The target, a CarD family transcriptional regulator from a Myxococcales bacterium: MERFSVGDLAVYQDQGVGQITDVGRLELAGASLEVYTVVMQHSGAIVRVPTHKAAAVGLRGLTPRTQVGSVFEILRSKAEKPREKTWNRRYRVYTERLRTGELGEIAKVLRDLEQLRRDKDELSYGERQMLEQARGLVVQEVAKVTGRDESEVADEVAALCRTQVAA

The starting binder, a nanobody of 118 residues: QVQLQESGGGLVQPGGSLRLSCIASGRTSDIIFMGWFRQVPGKERTFVSGIVSVNGDTYYVNSVKGRFTISRDRAKNTVYLQMNSLKPEDTAVYYCAANLRGDLDYYWGQGTQVTVSS

This is the structural model for those sequences.
């Protein structure tokens, strides 16, 4: 079980990167339990997560820097045909991957939606929102892991998605 | 139980600069995160910048990176926001915010108006 310390970076569900600002006991409903307090980097939102349930509620460490290359290879790889017949079912699958998946799973969502954009004249509102969310999550985490500016990473991610294989 | 007092807002031309200050009093030793949010009429209060008490790490929303700088004076329990290269889009009421150990929500100041117009 991964244990965080104050100062550590973490990813929370589909909200992106935050920092552990406190590890301490909190009194809730007559019970005392140890929680992480996390401040989300882009929103300033405060999230409190019981330390013993952290992984279960979607709090994870950053992807190791050594694994960024494999995430980029996913972005270059051939998009997978959707198994779900309708957008509503695909939307649920994508949403779950963004909330609970490691960076590679999020990258697969981005890859597949970029291919969908190339296959269609124009994405629907829902498709566009999902694409932008997935892109933002990948860019934010990679930038933080590699110490690079988000705009540089965004450009690189876009380039990788453009060079993915013609099916 | 922390009180936050902002100052430094005002009217400035595009491209200009302002420096906001926020002085904290009360349970200041319990502050774990402190920073700034802003609000445009009719919209939600949105994050601008913050600083983590334990290690001094700073955070910025992307639209202000490179233009705004947050800093602190620990001895005075004061946080500053230096705002350079101001744009009309930065016009808002700026609120100081602090999160304290053991408390679920932010404490807020009363806000200071920043107006960027010709």
């Amino acid at each position: 079980m991964e244990r965080f310390s104050v100062g550590d970076l973490a990813v929370y569900q589909d909200q992106g990167v935050g920092q552990i600002t406190d590890v301490g006991r909190l009194e809730l409903a007559g019970a005392s339990l140890e929680v992480y307090t996390v401040v989300m980097q882009h929103s300033g939102a405060i999230v409190r997560v019981p330390t013993h349930k952290a992984a279960a509620v979607g709090l994870r460490g950053l992807t190791p820097r050594t694994q960024v290359g494999s995430v980029f290879e996913i972005l270059r790889s051939k998009a997978e045909k959707p198994r779900e017949k309708t957008w509503n079912r695909r939307y649920r699958v994508y949403t779950e991957r963004l909330r609970t998946g490691e960076l590679g799973e999020i990258a697969k969502v981005l890859r597949d939606l970029e291919q969908l954009r190339r296959d269609k004249d124009e994405l629907s509102y829902g498709e566009r929102q999902m694409l932008e969310q997935a892109r933002g999550l990948v860019v934010q985490e990679v930038a933080k892991v590699t110490g690079r500016d988000e705009s540089e990473v965004a450009d690189e991610v876009a380039a990788l998605c453009r060079t993915q294989v013609a099916a | 139980q922390v009180q936050l007092q902002e100052s430094g807002g005002g009217l400035v031309q595009p491209g200009g600069s302002l420096r906001l200050s926020c002085i904290a009093s009360g349970r200041t030793s319990d502050i774990i995160f402190m920073g700034w949010f802003r609000q445009v009429p009719g919209k939600e209060r949105t994050f601008v910048s913050g600083i983590v008490s334990v290690n001094g790490d700073t955070y910025y929303v992307n639209s202000v990176k490179g233009r705004f700088t947050i800093s602190r004076d620990r001895a005075k329990n004061t946080v500053y926001l230096q705002m350079n290269s101001l744009k009309p889009e930065d016009t808002a009421v700026y609120y100081c915010a602090a999160n304290l150990r053991g408390d679920l929500d932010y404490y807020w100041g009363q806000g200071t108006q920043v107006t960027v117009s010709s």

The site lay mainly on the target's strands, where hydrophobic Val39 and Ile46 sat among polar Gln19 and Thr21, acidic Asp22 and basic Arg48. All structures and binding outcomes here came from computation, and none was measured. Numbering runs sequentially along each chain, without an antibody scheme.

At the start, the binder's CDR1 placed Phe33 against target Val39, while CDR2 reached Val6, Gln19, Thr21 and Gln41. CDR3 met target Asp22, Gly44, Ile46 and Arg48, and the framework touched Ser43, Gly44 and Glu150. Each variant was compared with the reference, meaning the best design up to that point.

The swap D103E, in CDR3, was predicted to be advantageous. Binder Asp103 had formed a backbone hydrogen bond with target Arg48, and Glu103 did the same. The side chain grew by one methylene and kept its charge, and the unchanged contact did not explain the gain. This variant became the reference.

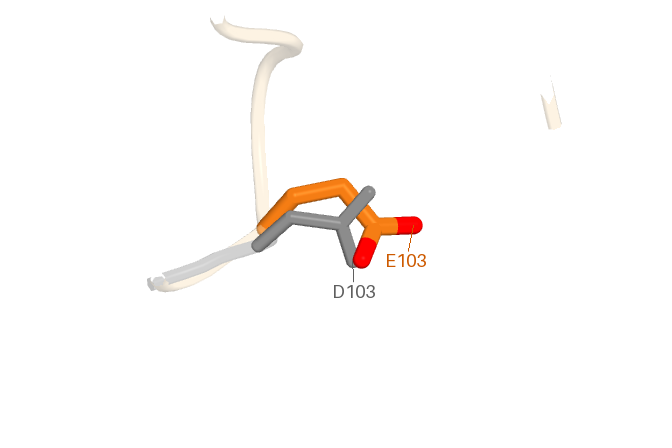
D103E, with no target residue near enough to draw; close-ups show the old side chain in gray, the new in orange and target residues in blue. The close-ups each come from a single predicted structure, whose polar contacts are dashed; the discussion ignores those that don't recur across predictions.

With F33H, in CDR1, predicted affinity rose sharply. Binder Phe33 had rested on target Val39, whereas His33 lay against both Val39 and Thr21. Binder Ile32 gained contact with target Asp22, and binder Tyr59 traded its hydrogen bond and packing at Gln19 for packing on Val39. A smaller, more polar ring may have suited this border between a hydrophobic side chain and a hydroxyl-bearing one. The swap was carried forward.

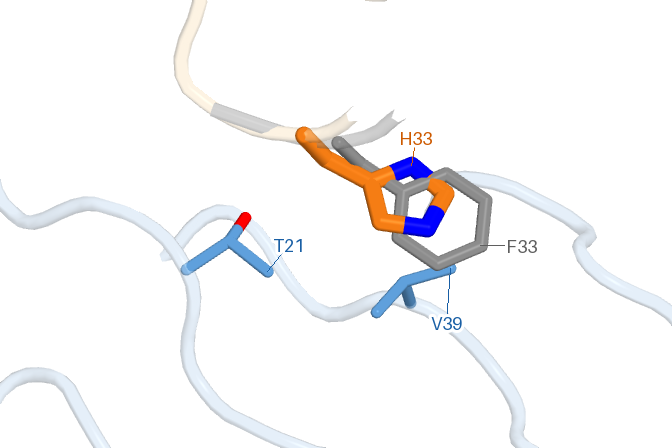
F33H beside target Thr21 and Val39.

V54A+N99H was expected to enhance affinity. In CDR2, Val54 had packed on target Val6, which the shorter Ala54 only grazed. In CDR3, His99 kept Asn99's contact with target Ile46 but lost its hydrogen bond to Arg48, and binder Glu103 lost its bond to Arg48 too. Binder Ile32 exchanged target Thr37 for Thr21, while binder Val52 and Asp57 gained packing on Gln19. Better packing may have outweighed the lost bonds, though neither swap could be credited alone. Both entered the reference.

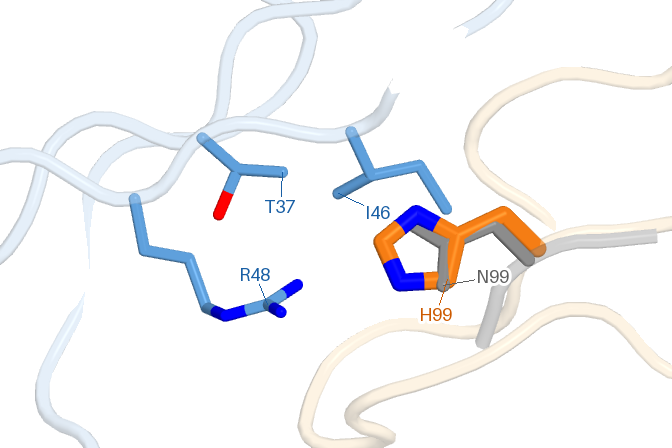
N99H among target Thr37, Ile46 and Arg48.

E103L+Y106L, both in CDR3, was predicted to be very damaging. Binder Glu103 had only brushed target Arg48, but Tyr106 had packed on Ile46 and hydrogen-bonded to the backbone of Gly44. The variant could not be placed on the target with confidence. Leucine has neither tyrosine's ring nor its hydroxyl, which made position 106 a plausible culprit, although the lost charge at 103 could also have mattered.

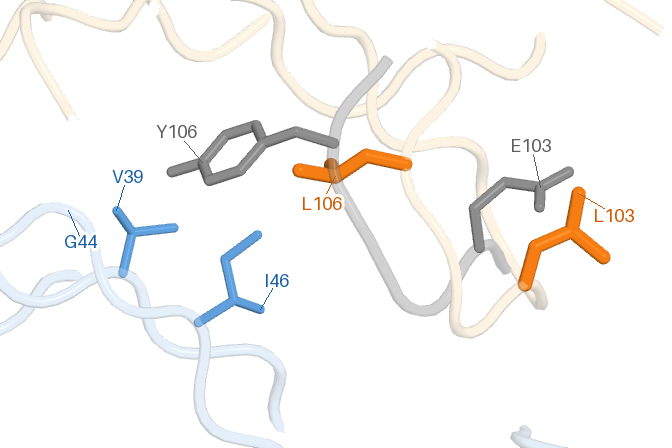
E103L+Y106L, with target Val39, Gly44 and Ile46.

Predicted affinity fell with H33Y. The reference's His33 touched target Thr21, Val39 and Ile46, and Tyr33 retained only Val39. Binder Tyr59 left Val39 and returned to target Gln19, much as in the starting design, while Ile32 and Val52 lost packing on target Thr21 and Gln19, respectively. Since histidine had outperformed both phenylalanine and tyrosine, a six-membered ring was probably too bulky for the closer fit.

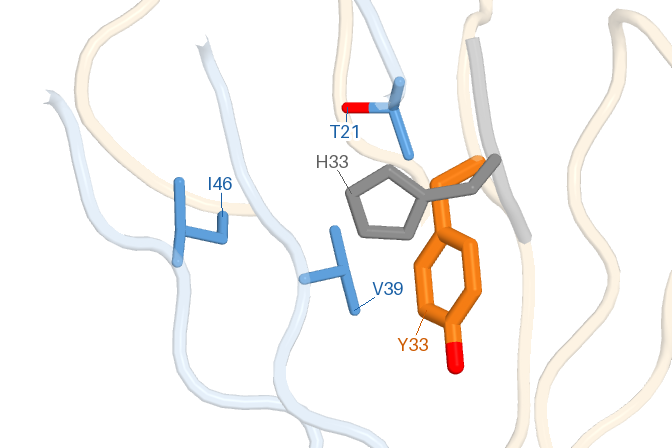
H33Y against target Thr21, Val39 and Ile46.

For L104V+Y106R, predicted affinity was much lower. Binder Leu104 had packed on target Arg48 and made a backbone hydrogen bond with it, whereas Val104 scarcely reached it. Arg106 preserved tyrosine's contacts with target Gly44 and Ile46, but put a flexible, charged chain on a hydrophobic surface, in a site that already held a positive charge at Arg48. This variant alone could not separate the two effects.

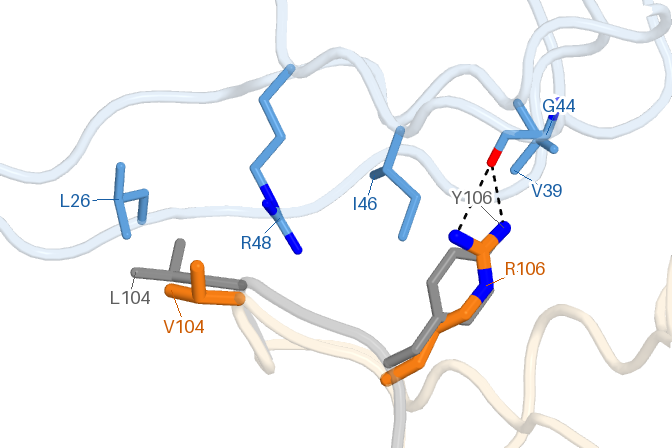
L104V+Y106R, with target Leu26, Gly44, Ile46 and Arg48.

G102W, in CDR3, was expected to reduce affinity greatly. Binder Gly102 had lain at the fringe of target Leu26, and the large indole made only glancing contact with Arg25 and Arg48. Binder Leu104 lost its packing and hydrogen bond at Arg48, which bonded to binder His99 and Glu103 instead, and framework Val61 picked up target His42. The tryptophan seemed to rearrange the loop's contacts while burying little of itself.

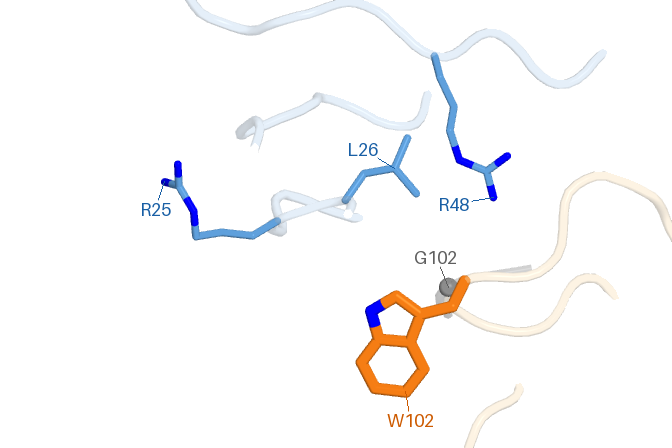
G102W near target Arg25, Leu26 and Arg48.

R101K+Y106D was predicted to hurt badly. In the reference, CDR3 residue Arg101 packed against target Asp22 and formed a salt bridge with it, while Tyr106 covered target Ile46. No reliable pose emerged for the variant. Lysine conserved the positive charge, so suspicion fell more on Asp106, a short, charged side chain poorly suited to covering an isoleucine.

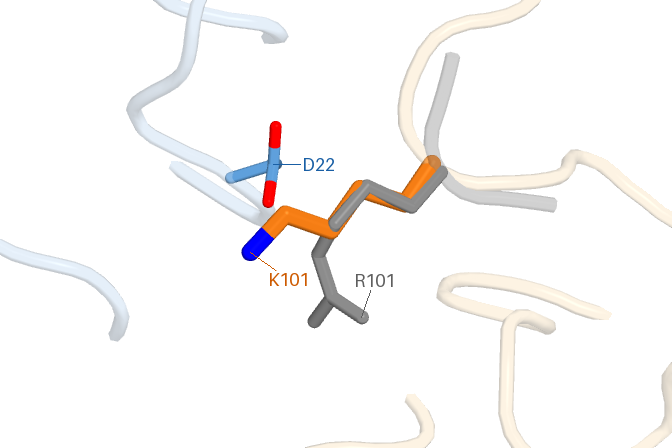
The R101K swap of this pair, beside target Asp22.

Predicted affinity dropped steeply with G102D. Where glycine had skimmed target Leu26, aspartate found no lasting partner. Binder His99 and Glu103 again bonded to target Arg48, but Ile32 and His33 lost target Thr21, and framework Phe47 lost target His42. That residues as different as tryptophan and aspartate both fared poorly suggested that the loop needed glycine's small size or backbone freedom.

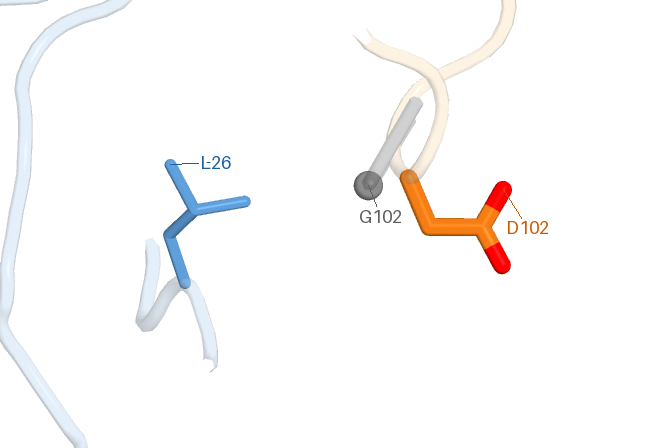
G102D near target Leu26.

I32Y+N55H was predicted to be strongly damaging, and the resulting complex was too uncertain to interpret. In the reference, Ile32 of CDR1 sat on target Thr21 and Asp22, while Asn55 of CDR2 made only marginal contact with Gly7 and Gln19. Both replacements were larger. A tyrosine might have crowded the target strand that isoleucine fitted against, but the histidine's share remained unknown.

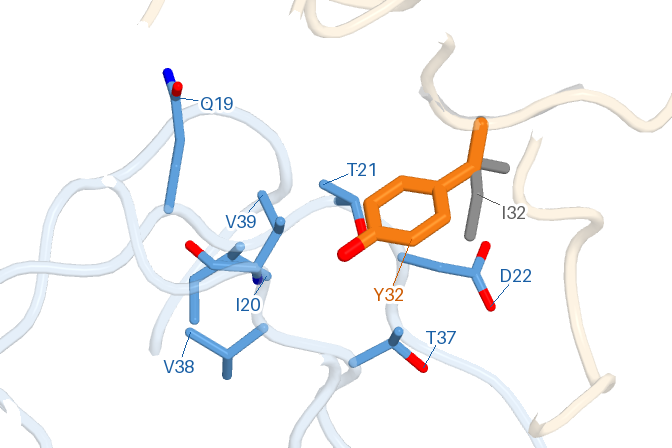
I32Y laid onto the reference pose, with target residues including Thr21, Asp22, Thr37 and Val39.

Y59D, in CDR2, was expected to reduce affinity substantially. Binder Tyr59 had covered target Val39 and Gln41. Asp59 formed a salt bridge with target Lys144 instead, and the binder shifted, with Ile32 leaving target Thr21 and Phe47 leaving His42 and Ser43. The ring had probably helped seat the nanobody, and a charge pair elsewhere did not make up for it.

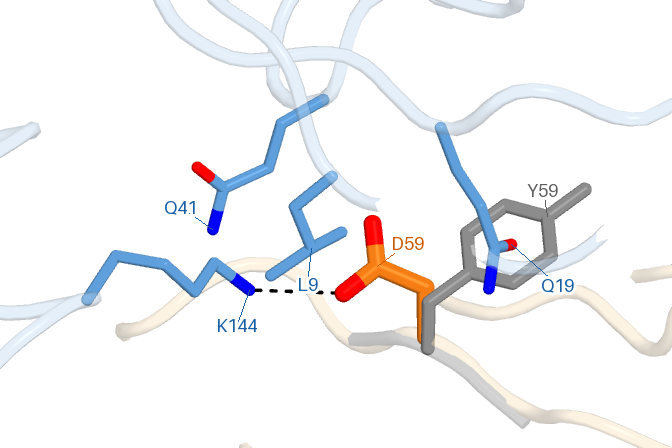
Y59D, with the old binder laid onto the new pose, among target Leu9, Gln19, Gln41 and Lys144.

With H99D, predicted affinity was lower. Like histidine, Asp99 touched target Ile46, and it added a salt bridge to Arg48, which also regained its backbone bond with binder Glu103. However, binder His33 lost target Thr21, Val52 lost target Gln19, and framework Lys65 lost its salt bridge to target Glu150. The new charge pair apparently came at the expense of the fit elsewhere.

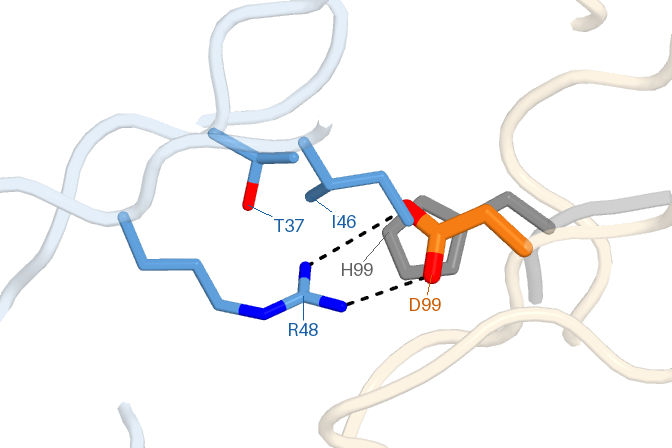
H99D among target Thr37, Ile46 and Arg48.

R101K on its own was predicted to be tolerated, with essentially no change. Lysine reproduced arginine's packing and salt bridge at target Asp22, although binder Lys65 lost its bridge to target Glu150. Either long, positive side chain seemed to serve, which pointed to Y106D as the main cause of the loss in R101K+Y106D. The reference kept Arg101.

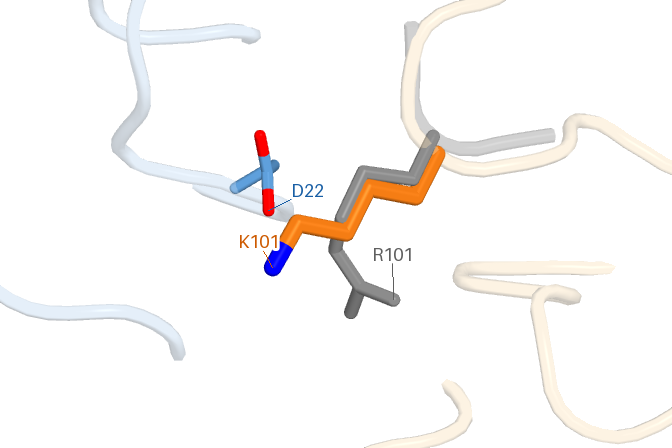
R101K beside target Asp22.

H99Q was expected to hurt. Gln99 still packed on target Ile46 and binder Glu103 recovered its backbone bond to Arg48, while binder Asp57 lost packing on target Gln19. These small changes explained the result only weakly. Taken with H99D, it suggested that histidine's flat ring sat better by Ile46 than a carboxylate or a flexible amide did.

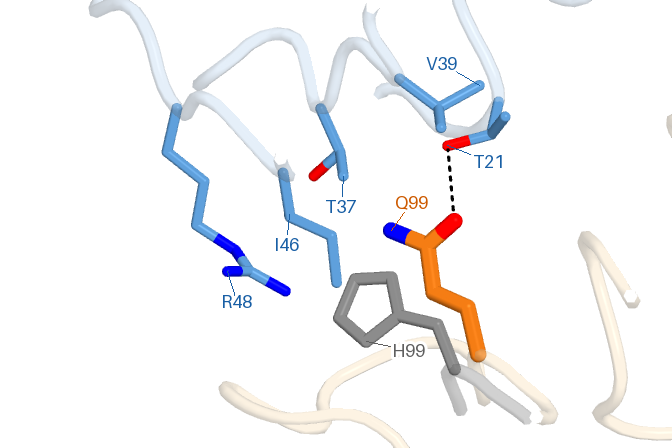
H99Q with target Thr21, Thr37, Val39, Ile46 and Arg48.

A54S+R101L brought a large fall in predicted affinity and left no dependable pose. Binder Ala54 had hardly touched target Val6, and serine added only a hydroxyl. Leucine at 101, by contrast, could not form the salt bridge with target Asp22. The lost charge was the likelier cause, though neither swap was tested singly.

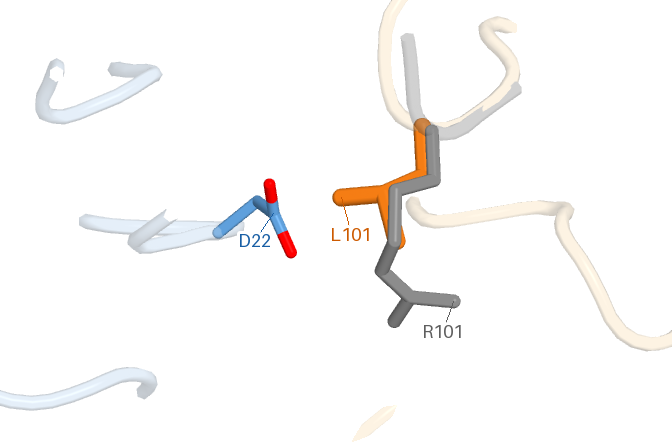
R101L laid onto the reference pose, beside target Asp22.

R101Y+Y106W was also predicted to be highly damaging, with no trustworthy placement of the binder. Tyr101 removed the positive charge facing target Asp22. Trp106 remained aromatic, but was bulkier and lacked the hydroxyl that may have supplied tyrosine's bond to target Gly44. Either change, or both, could have been responsible.

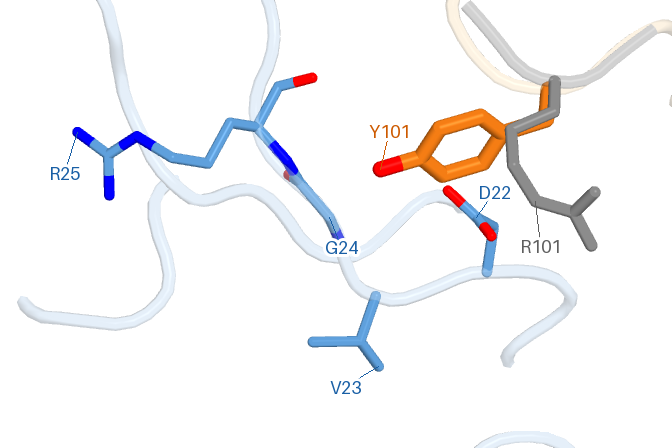
R101Y laid onto the reference pose, with target Asp22, Val23, Gly24 and Arg25.

L104V alone left predicted affinity about level. Valine gave up leucine's packing and backbone bond at target Arg48 and merely skirted Ile46 and Arg48, so those contacts appeared dispensable. This implicated Y106R in the loss seen with L104V+Y106R, even though arginine had kept tyrosine's contacts. The reference retained Leu104.

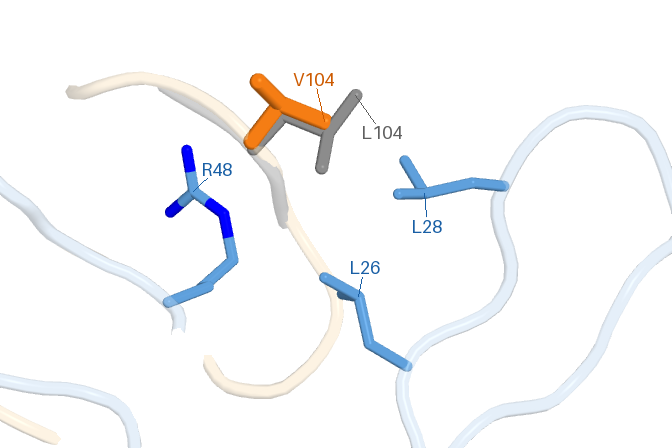
L104V near target Leu26, Leu28 and Arg48.

The best design overall was D103E+F33H+V54A+N99H, with a confidently modelled interface and a predicted affinity far higher than the start's.

Its sequence: QVQLQESGGGLVQPGGSLRLSCIASGRTSDIIHMGWFRQVPGKERTFVSGIVSANGDTYYVNSVKGRFTISRDRAKNTVYLQMNSLKPEDTAVYYCAAHLRGELDYYWGQGTQVTVSS

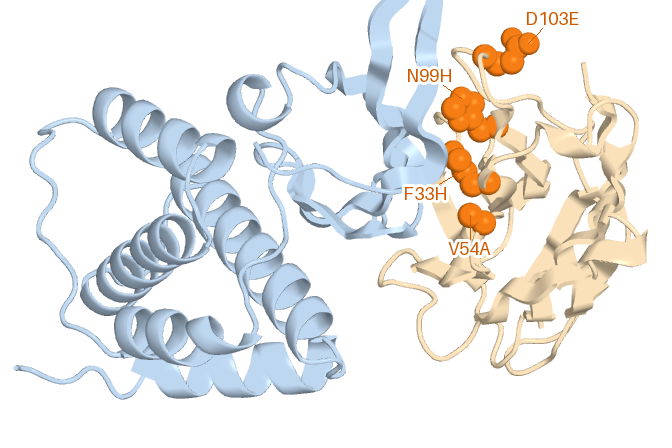
The final complex, with the target pale blue, the binder pale orange and side chains that differ from the start as orange spheres.

The predictions favored a binder that fitted closely over target Thr21, Val39 and Ile46. On the binder, this meant a compact histidine ring at 33, histidine at 99 beside Ile46, and tyrosine at 59 over Val39 and Gln41. Tyrosine was also preferred at 106, where it covered Ile46 and bonded to the Gly44 backbone. Position 101 called for a long positive side chain, arginine or lysine, facing target Asp22, and position 102 for glycine.

Around this core, binder Ile32 lay on target Thr21 and Asp22, Val52 and Asp57 met Gln19, and Phe47 rested on His42 to Gly44. Glutamate was favored over aspartate at 103, while 104 accepted leucine or valine.

The predictions disfavored larger rings at 33, aspartate at 59, aspartate or glutamine at 99, a bulky or acidic residue at 102, and either charge at 106. Variants lacking the positive charge at 101 also fared poorly, though always alongside another swap. Added bonds to target Arg48 or Lys144 did not raise predicted affinity when packing elsewhere was lost.